# Mutating a nanobody against a DUF6894 protein

The target is a DUF6894 domain-containing protein from Methylobacterium.

Target sequence: MAERYYFRLSSDGETIEDEVGVLAASIAQAEAEALVLIEEFRRAGELPDAGEGWRMEIHDGAGTVLRTLRLS

Starting nanobody, numbered sequentially along the chain: QVQLVESGGGLVQAGGSLKVSCAASGRTNSRLPMAWFRQAPGKEREFVSGISFFGRTEYADSVKGRFTISRDNTKNTVSLQMDSLKPEDTAVYYCAASSSLRLGWRDPDYYRYWGQGTQVTVSS

All structures and binding outcomes here come from computational prediction, and none has been measured in an experiment.

## Step 1: Arg102Lys/Leu103Phe/Arg112Glu

The starting design is the first baseline. In its CDR3, Arg102 forms a salt bridge with target Glu40, Leu103 rests against target Phe41, and Arg112 has no lasting partner.

The variant is predicted to bind worse and is dropped. It cannot be placed reliably, so contacts offer no explanation, though adding a glutamate may be unhelpful near this acidic surface.

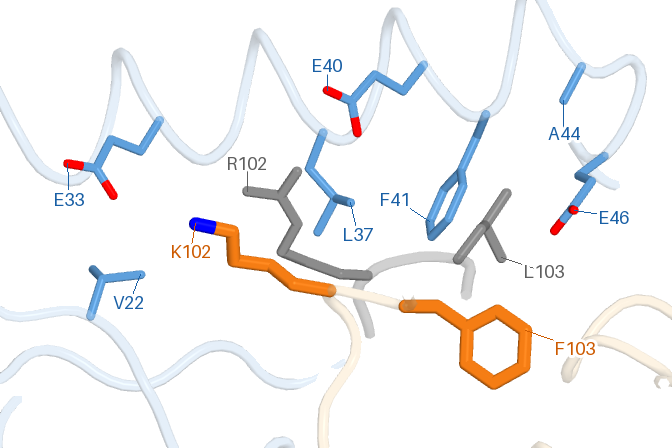
Leu103Phe and Arg102Lys near target Leu37, Glu40 and Phe41, with old side chains gray, new ones orange and target residues blue. Throughout, dashed lines are the polar contacts of just the one model drawn; the discussion ignores those that don't recur across predictions.

## Step 2: Ser30Thr/Arg102Tyr/Tyr113Phe

All three binder residues make polar contacts: Ser30 in CDR1 hydrogen-bonds to target Glu14, Arg102 pairs with Glu40, and Tyr113 in CDR3 hydrogen-bonds to Glu19.

The calculation disfavors this set, again leaving the binding geometry uncertain. Losing the charge at 102 and the hydroxyl at 113 plausibly removes partners for the target's glutamates.

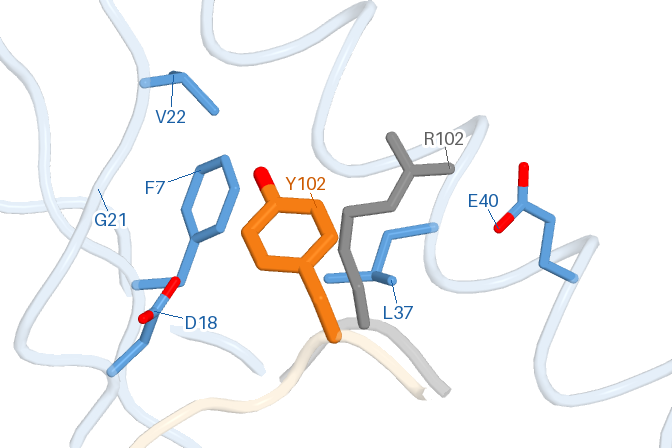
Arg102Tyr near target Asp18, Leu37 and Glu40.

## Step 3: Phe53Met/Glu58Tyr/Leu101Phe

In CDR2, Phe53 touches target Ile16 and Phe41 and bonds to Glu46 through its backbone, while Glu58 is unengaged. In CDR3, Leu101 sits among target Phe7, Leu9, Asp18 and Leu37.

The modelled interface improves, and this becomes the baseline. Phe101 keeps leucine's neighbors, reaches further to residues including target Ile16, Phe41 and Met56, and adds a backbone hydrogen bond to Asp18. Tyr58 hydrogen-bonds to Glu46, and Met53 lies against Leu9 and Phe41. A fuller hydrophobic pocket and a donor replacing an acid could both contribute.

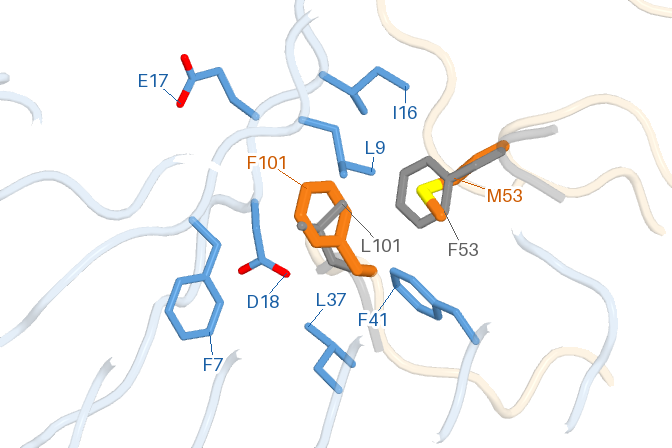
Leu101Phe and Phe53Met among target Phe7, Leu9, Ile16, Leu37 and Phe41.

## Step 4: Arg31Asp/Leu103Arg

Arg31 in CDR1 makes a salt bridge with target Glu14 and touches Ile16. The binder's Leu103 lies against target Phe41 and Glu46.

The pair ranks lower than the baseline. Asp31 puts a negative charge beside Glu14, while Arg103 gains a salt bridge with Glu46 but leaves Phe41. Repulsion and lost hydrophobic contact probably outweigh the new attraction.

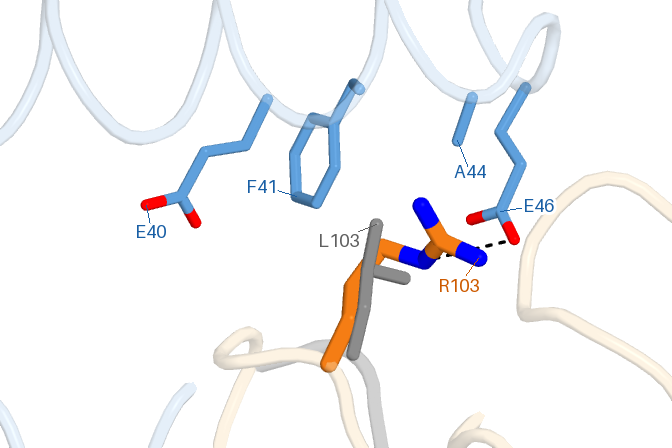
Leu103Arg near target Glu40, Phe41 and Glu46.

## Step 5: Leu32Asn/Phe54Leu

Leu32 in CDR1 touches target Ile16. Phe54 in CDR2 nestles among the target's Leu9, Ile16, Pro48 and Trp54.

This design comes out behind in the prediction. Asn32 keeps Ile16 and adds a hydrogen bond to the Glu17 backbone, but Leu54 shifts to the target's Glu46–Pro48 loop. Leucine may be too small to span the patch that the ring covered.

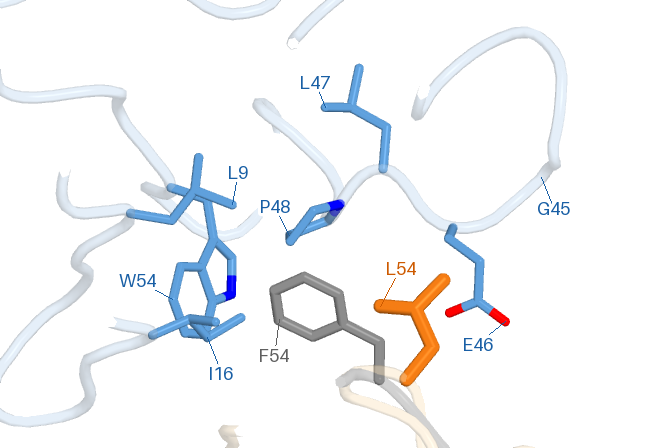
Phe54Leu near target Leu9, Ile16, Pro48 and Trp54.

## Step 6: Phe54Val/Ser99Gly/Leu103Phe

The binder's Phe54 and Leu103 hold the hydrophobic contacts just described. Ser99 in CDR3 rests on target Glu19, and their backbones share a hydrogen bond.

The modelled interface deteriorates. Gly99 preserves the backbone bond, but Val54 reaches only Glu46, and Phe103 merely grazes Phe41. Lost packing is the likely cost, and a bigger side chain does not guarantee more contact.

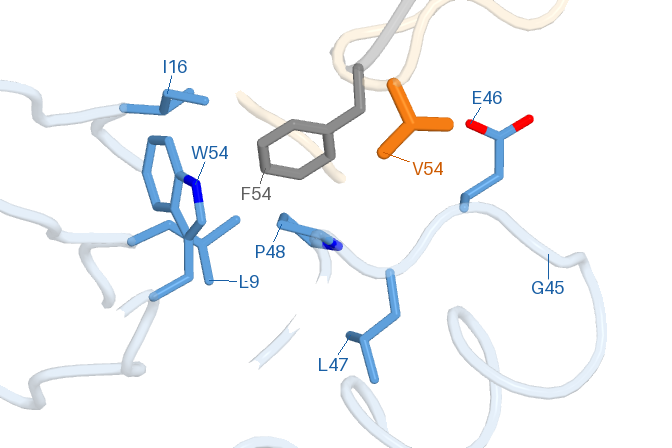
Phe54Val near target Leu9, Glu46, Pro48 and Trp54.

## Step 7: Ser100Asp/Leu103Ser

In CDR3, Ser100 hydrogen-bonds to target Asp18 and touches Val20, while Leu103 covers Phe41 and Glu46.

Predicted binding is worse. Asp100 keeps only Val20, Ser103 hardly reaches Glu40 and Phe41, and the binder's Phe101 loses its backbone bond to Asp18. An aspartate is probably a poor neighbor for Asp18, and serine seems too short to stand in for leucine.

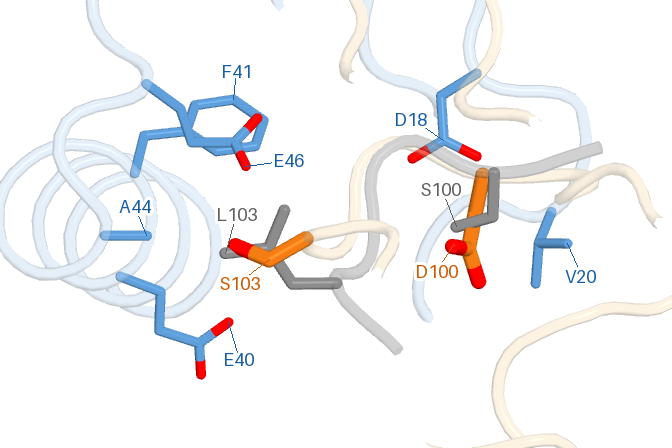
Leu103Ser and Ser100Asp near target Asp18, Val20, Glu40 and Phe41.

## Step 8: Met53Phe/Tyr58Val/Pro108Leu

The binder's Met53 touches target Leu9 and Phe41, Tyr58 hydrogen-bonds to Glu46, and Pro108 in CDR3 has no persistent contact.

The combination ranks lower. Phe53 finds target Leu9, Ile16 and Trp54, but neither Val58 nor Leu108 engages, and Ser99 loses its backbone bond to Glu19. The missing hydrogen bonds may be responsible, so this says little about Phe53 itself.

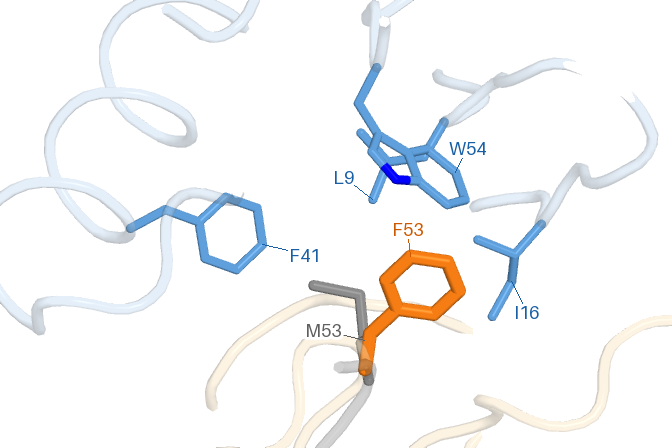
Met53Phe among target Leu9, Ile16, Phe41 and Trp54.

## Step 9: Phe54Gln/Phe101Ile

Both binder rings occupy hydrophobic sites: Phe54 by target Pro48 and Trp54, and Phe101 in the pocket lined by Leu9, Leu37, Phe41 and Met56.

The variant is disfavored by the calculation. Gln54 contacts only Glu46, including a backbone hydrogen bond. Ile101 stays in the pocket but loses Phe7, Ile16, Met56 and the bond to Asp18, among other contacts. Both sites appear less well filled.

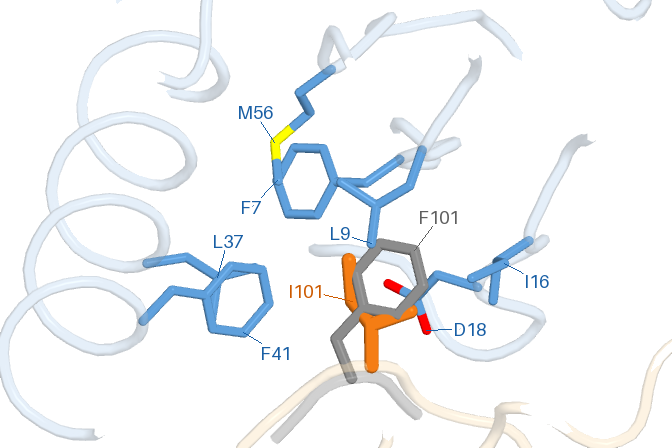
Phe101Ile among target Phe7, Leu9, Leu37, Phe41 and Met56.

## Step 10: Phe54Arg/Phe101Glu/Tyr113Glu

Charged residues replace the same two binder rings, along with Tyr113, which hydrogen-bonds to target Glu19.

The design falls far behind in the prediction, and no trustworthy complex emerges. Burying charges in hydrophobic sites is generally costly, and the new glutamates would probably also be repelled by target Asp18 and Glu19.

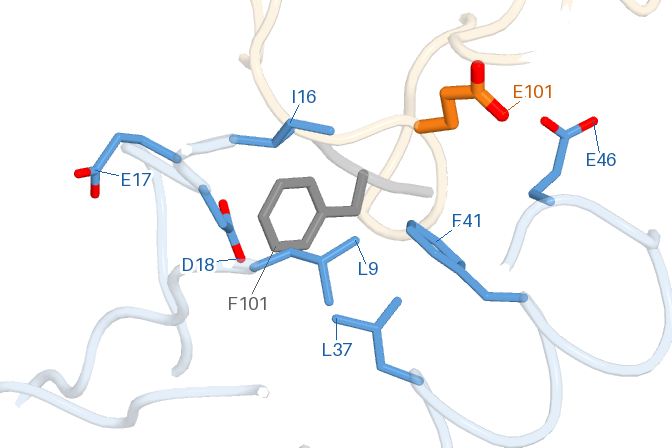
Phe101Glu near target Leu9, Asp18, Leu37 and Phe41.

## Step 11: Arg31Asn/Tyr58Lys/Pro108Leu

The binder's Arg31 pairs with target Glu14 and touches Ile16, Tyr58 bonds to Glu46, and Pro108 is free of the target.

This set is predicted to bind worse. Asn31 retains Ile16 without the salt bridge, and neither Lys58 nor Leu108 finds a stable partner. A positive charge at 58 thus does not replace tyrosine's bond, suggesting that geometry matters as well as charge.

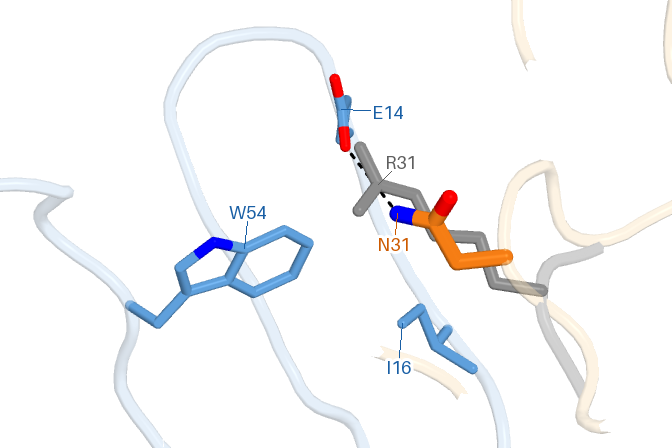
Arg31Asn near target Glu14, Ile16 and Trp54.

## Step 12: Ser52Gly/Ser100Asn/Phe101Leu

Ser52 in CDR2 hydrogen-bonds to target Glu46. In CDR3, Ser100 bonds to target Asp18 and Phe101 fills the pocket.

The modelled interface deteriorates. Gly52 scarcely meets Glu46, Asn100 keeps only Val20, and Leu101 touches just Leu9 and Asp18. The emptier pocket and the lost hydrogen bonds are both plausible causes.

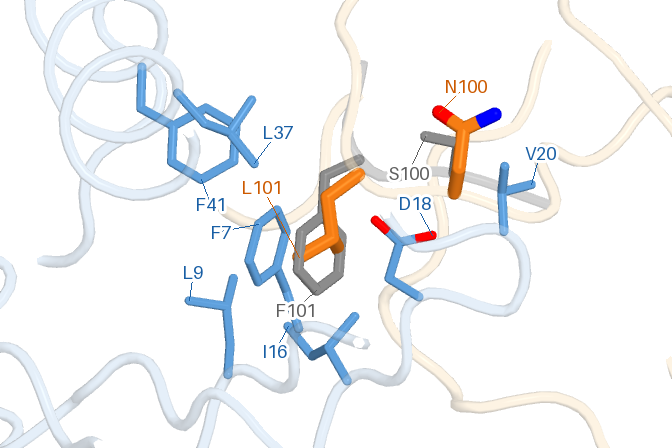
Phe101Leu and Ser100Asn near target Leu9, Asp18, Val20 and Phe41.

## Step 13: Met53Phe/Ser100Lys

The binder's Met53 lies against target Leu9 and Phe41, and Ser100 contacts Asp18 and Val20.

The pair comes out far ahead in the prediction and becomes the baseline. Phe53 touches Ile16, and Lys100 touches Val20 without forming a salt bridge. Elsewhere, binder Arg102 pairs with Asp18, Arg31 reaches target Trp54, and Ser99 bonds to the Glu17 backbone, although Phe101 sheds some contacts.

These changes do not readily explain so large a gain. Lysine may complement the nearby acidic residues at longer range, but neither mutation is tested alone.

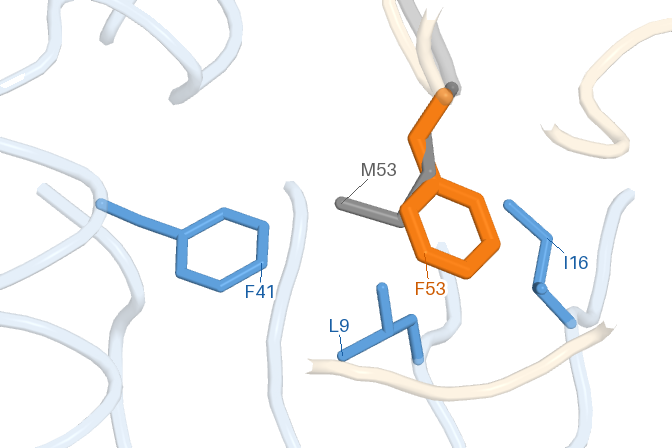
Met53Phe near target Leu9, Ile16 and Phe41.

## Step 14: Arg31Asn/Phe54Tyr/Tyr113Phe

The binder's Arg31 pairs with target Glu14 and touches Ile16 and Trp54. Phe54 occupies its hydrophobic patch, and Tyr113 bonds to target Glu19.

The variant ranks far lower than the new baseline, with no dependable placement. It gives up two partners for glutamates and adds a hydroxyl at a nonpolar site, any of which might contribute.

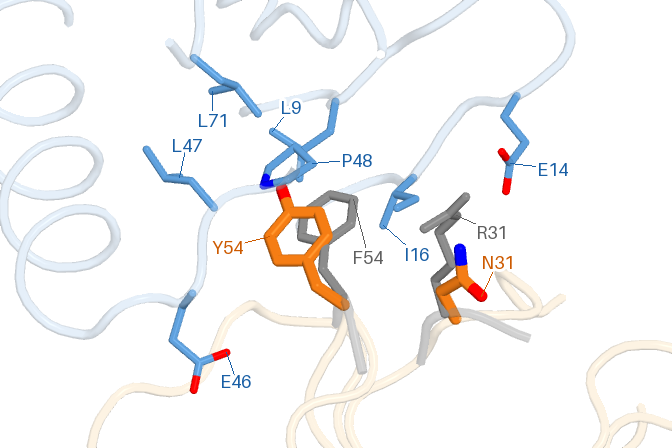
Phe54Tyr and Arg31Asn, laid onto the baseline's pose, near target Leu9, Glu14, Ile16 and Pro48.

## Step 15: Tyr58Lys/Phe101Leu/Leu103Arg

The binder's Tyr58 bonds to target Glu46, Phe101 sits in the pocket, and Leu103 lies along the helix at Glu40, Phe41 and Ala44.

Predicted binding is far worse, and the arrangement of the complex is unresolved. Each mutation has already appeared in a disfavored set. Extra positive charge apparently cannot make up for poorer fit.

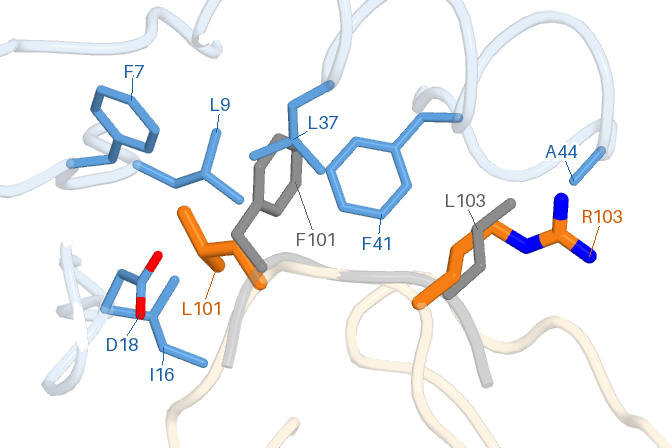
Phe101Leu and Leu103Arg near target Leu9, Leu37, Phe41 and Ala44.

## Step 16: Pro33Ala/Arg56Lys/Trp105Tyr

Pro33 in CDR1 has no regular target contact. Arg56 in CDR2 bonds to the backbone of target Ala44 and touches Glu46. Trp105 in CDR3 contacts target Phe41 and hydrogen-bonds to Glu46.

The calculation favors this variant, which becomes the baseline. Lys56 keeps arginine's contacts, Tyr105 only rests on Glu46, and Ala33 remains unengaged, so the mutated residues' contacts do not explain the gain. Binder Ser30 and Arg31 do gain hydrogen bonds to the backbones of target Glu17 and Thr15, respectively. Removing proline may let CDR1 settle against that strand.

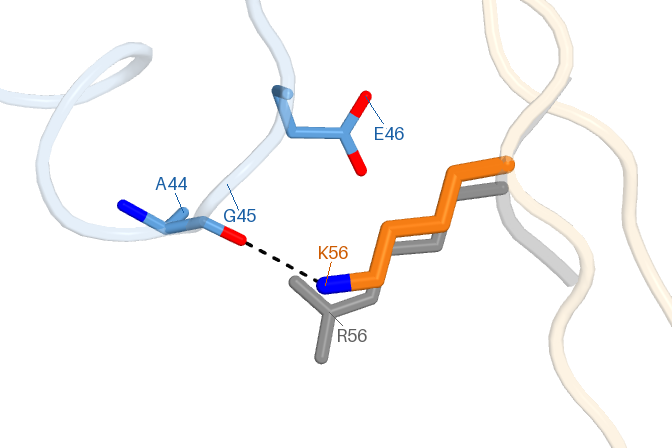
Arg56Lys beside target Ala44, Gly45 and Glu46.

## The final design

The design from step 16 is the best overall, with a confidently modelled interface and far better predicted binding than the start. It carries Pro33Ala/Arg56Lys/Glu58Tyr/Ser100Lys/Leu101Phe/Trp105Tyr, and position 53 is phenylalanine again.

Final sequence: QVQLVESGGGLVQAGGSLKVSCAASGRTNSRLAMAWFRQAPGKEREFVSGISFFGKTYYADSVKGRFTISRDNTKNTVSLQMDSLKPEDTAVYYCAASSKFRLGYRDPDYYRYWGQGTQVTVSS

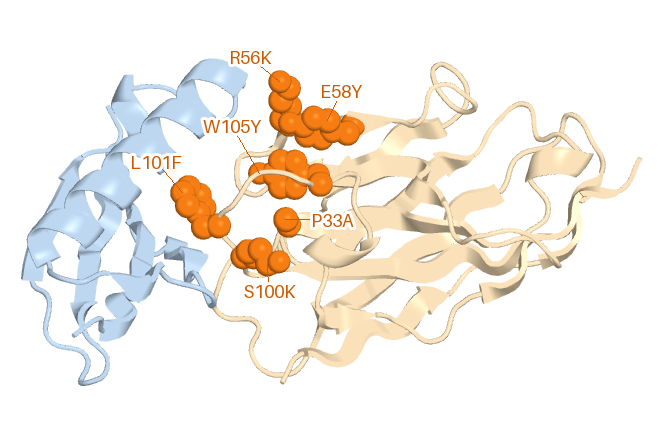
The whole final complex, with the target pale blue, the binder pale orange and side chains that differ from the start as orange spheres.

## What this target wants from a binder

The predictions favor hydrophobic anchors surrounded by partners for acidic residues, though combined mutations leave individual contributions uncertain. Phenylalanine suits binder position 101, against target Leu9, Leu37, Phe41 and Met56, and position 54, against target Ile16, Pro48, Trp54 and Leu71. Binder Phe53 adds contact with Ile16, and Leu103 covers Phe41.

Around these anchors, the favored binder has Arg31 facing target Glu14, Arg102 facing Asp18, and Arg112, Tyr113 and Ser99 at Glu19. Ser52 and Tyr58 offer hydroxyls to Glu46. Lysine is accommodated at 100, by target Val20, and at 56, by Ala44.

The calculations argue against smaller, polar or charged replacements at 54 and 101, and against trading away Leu103, Arg31 or Tyr58. They also discourage new acidic residues beside the target's carboxylates. Positive charge appears most useful where it leaves existing packing intact.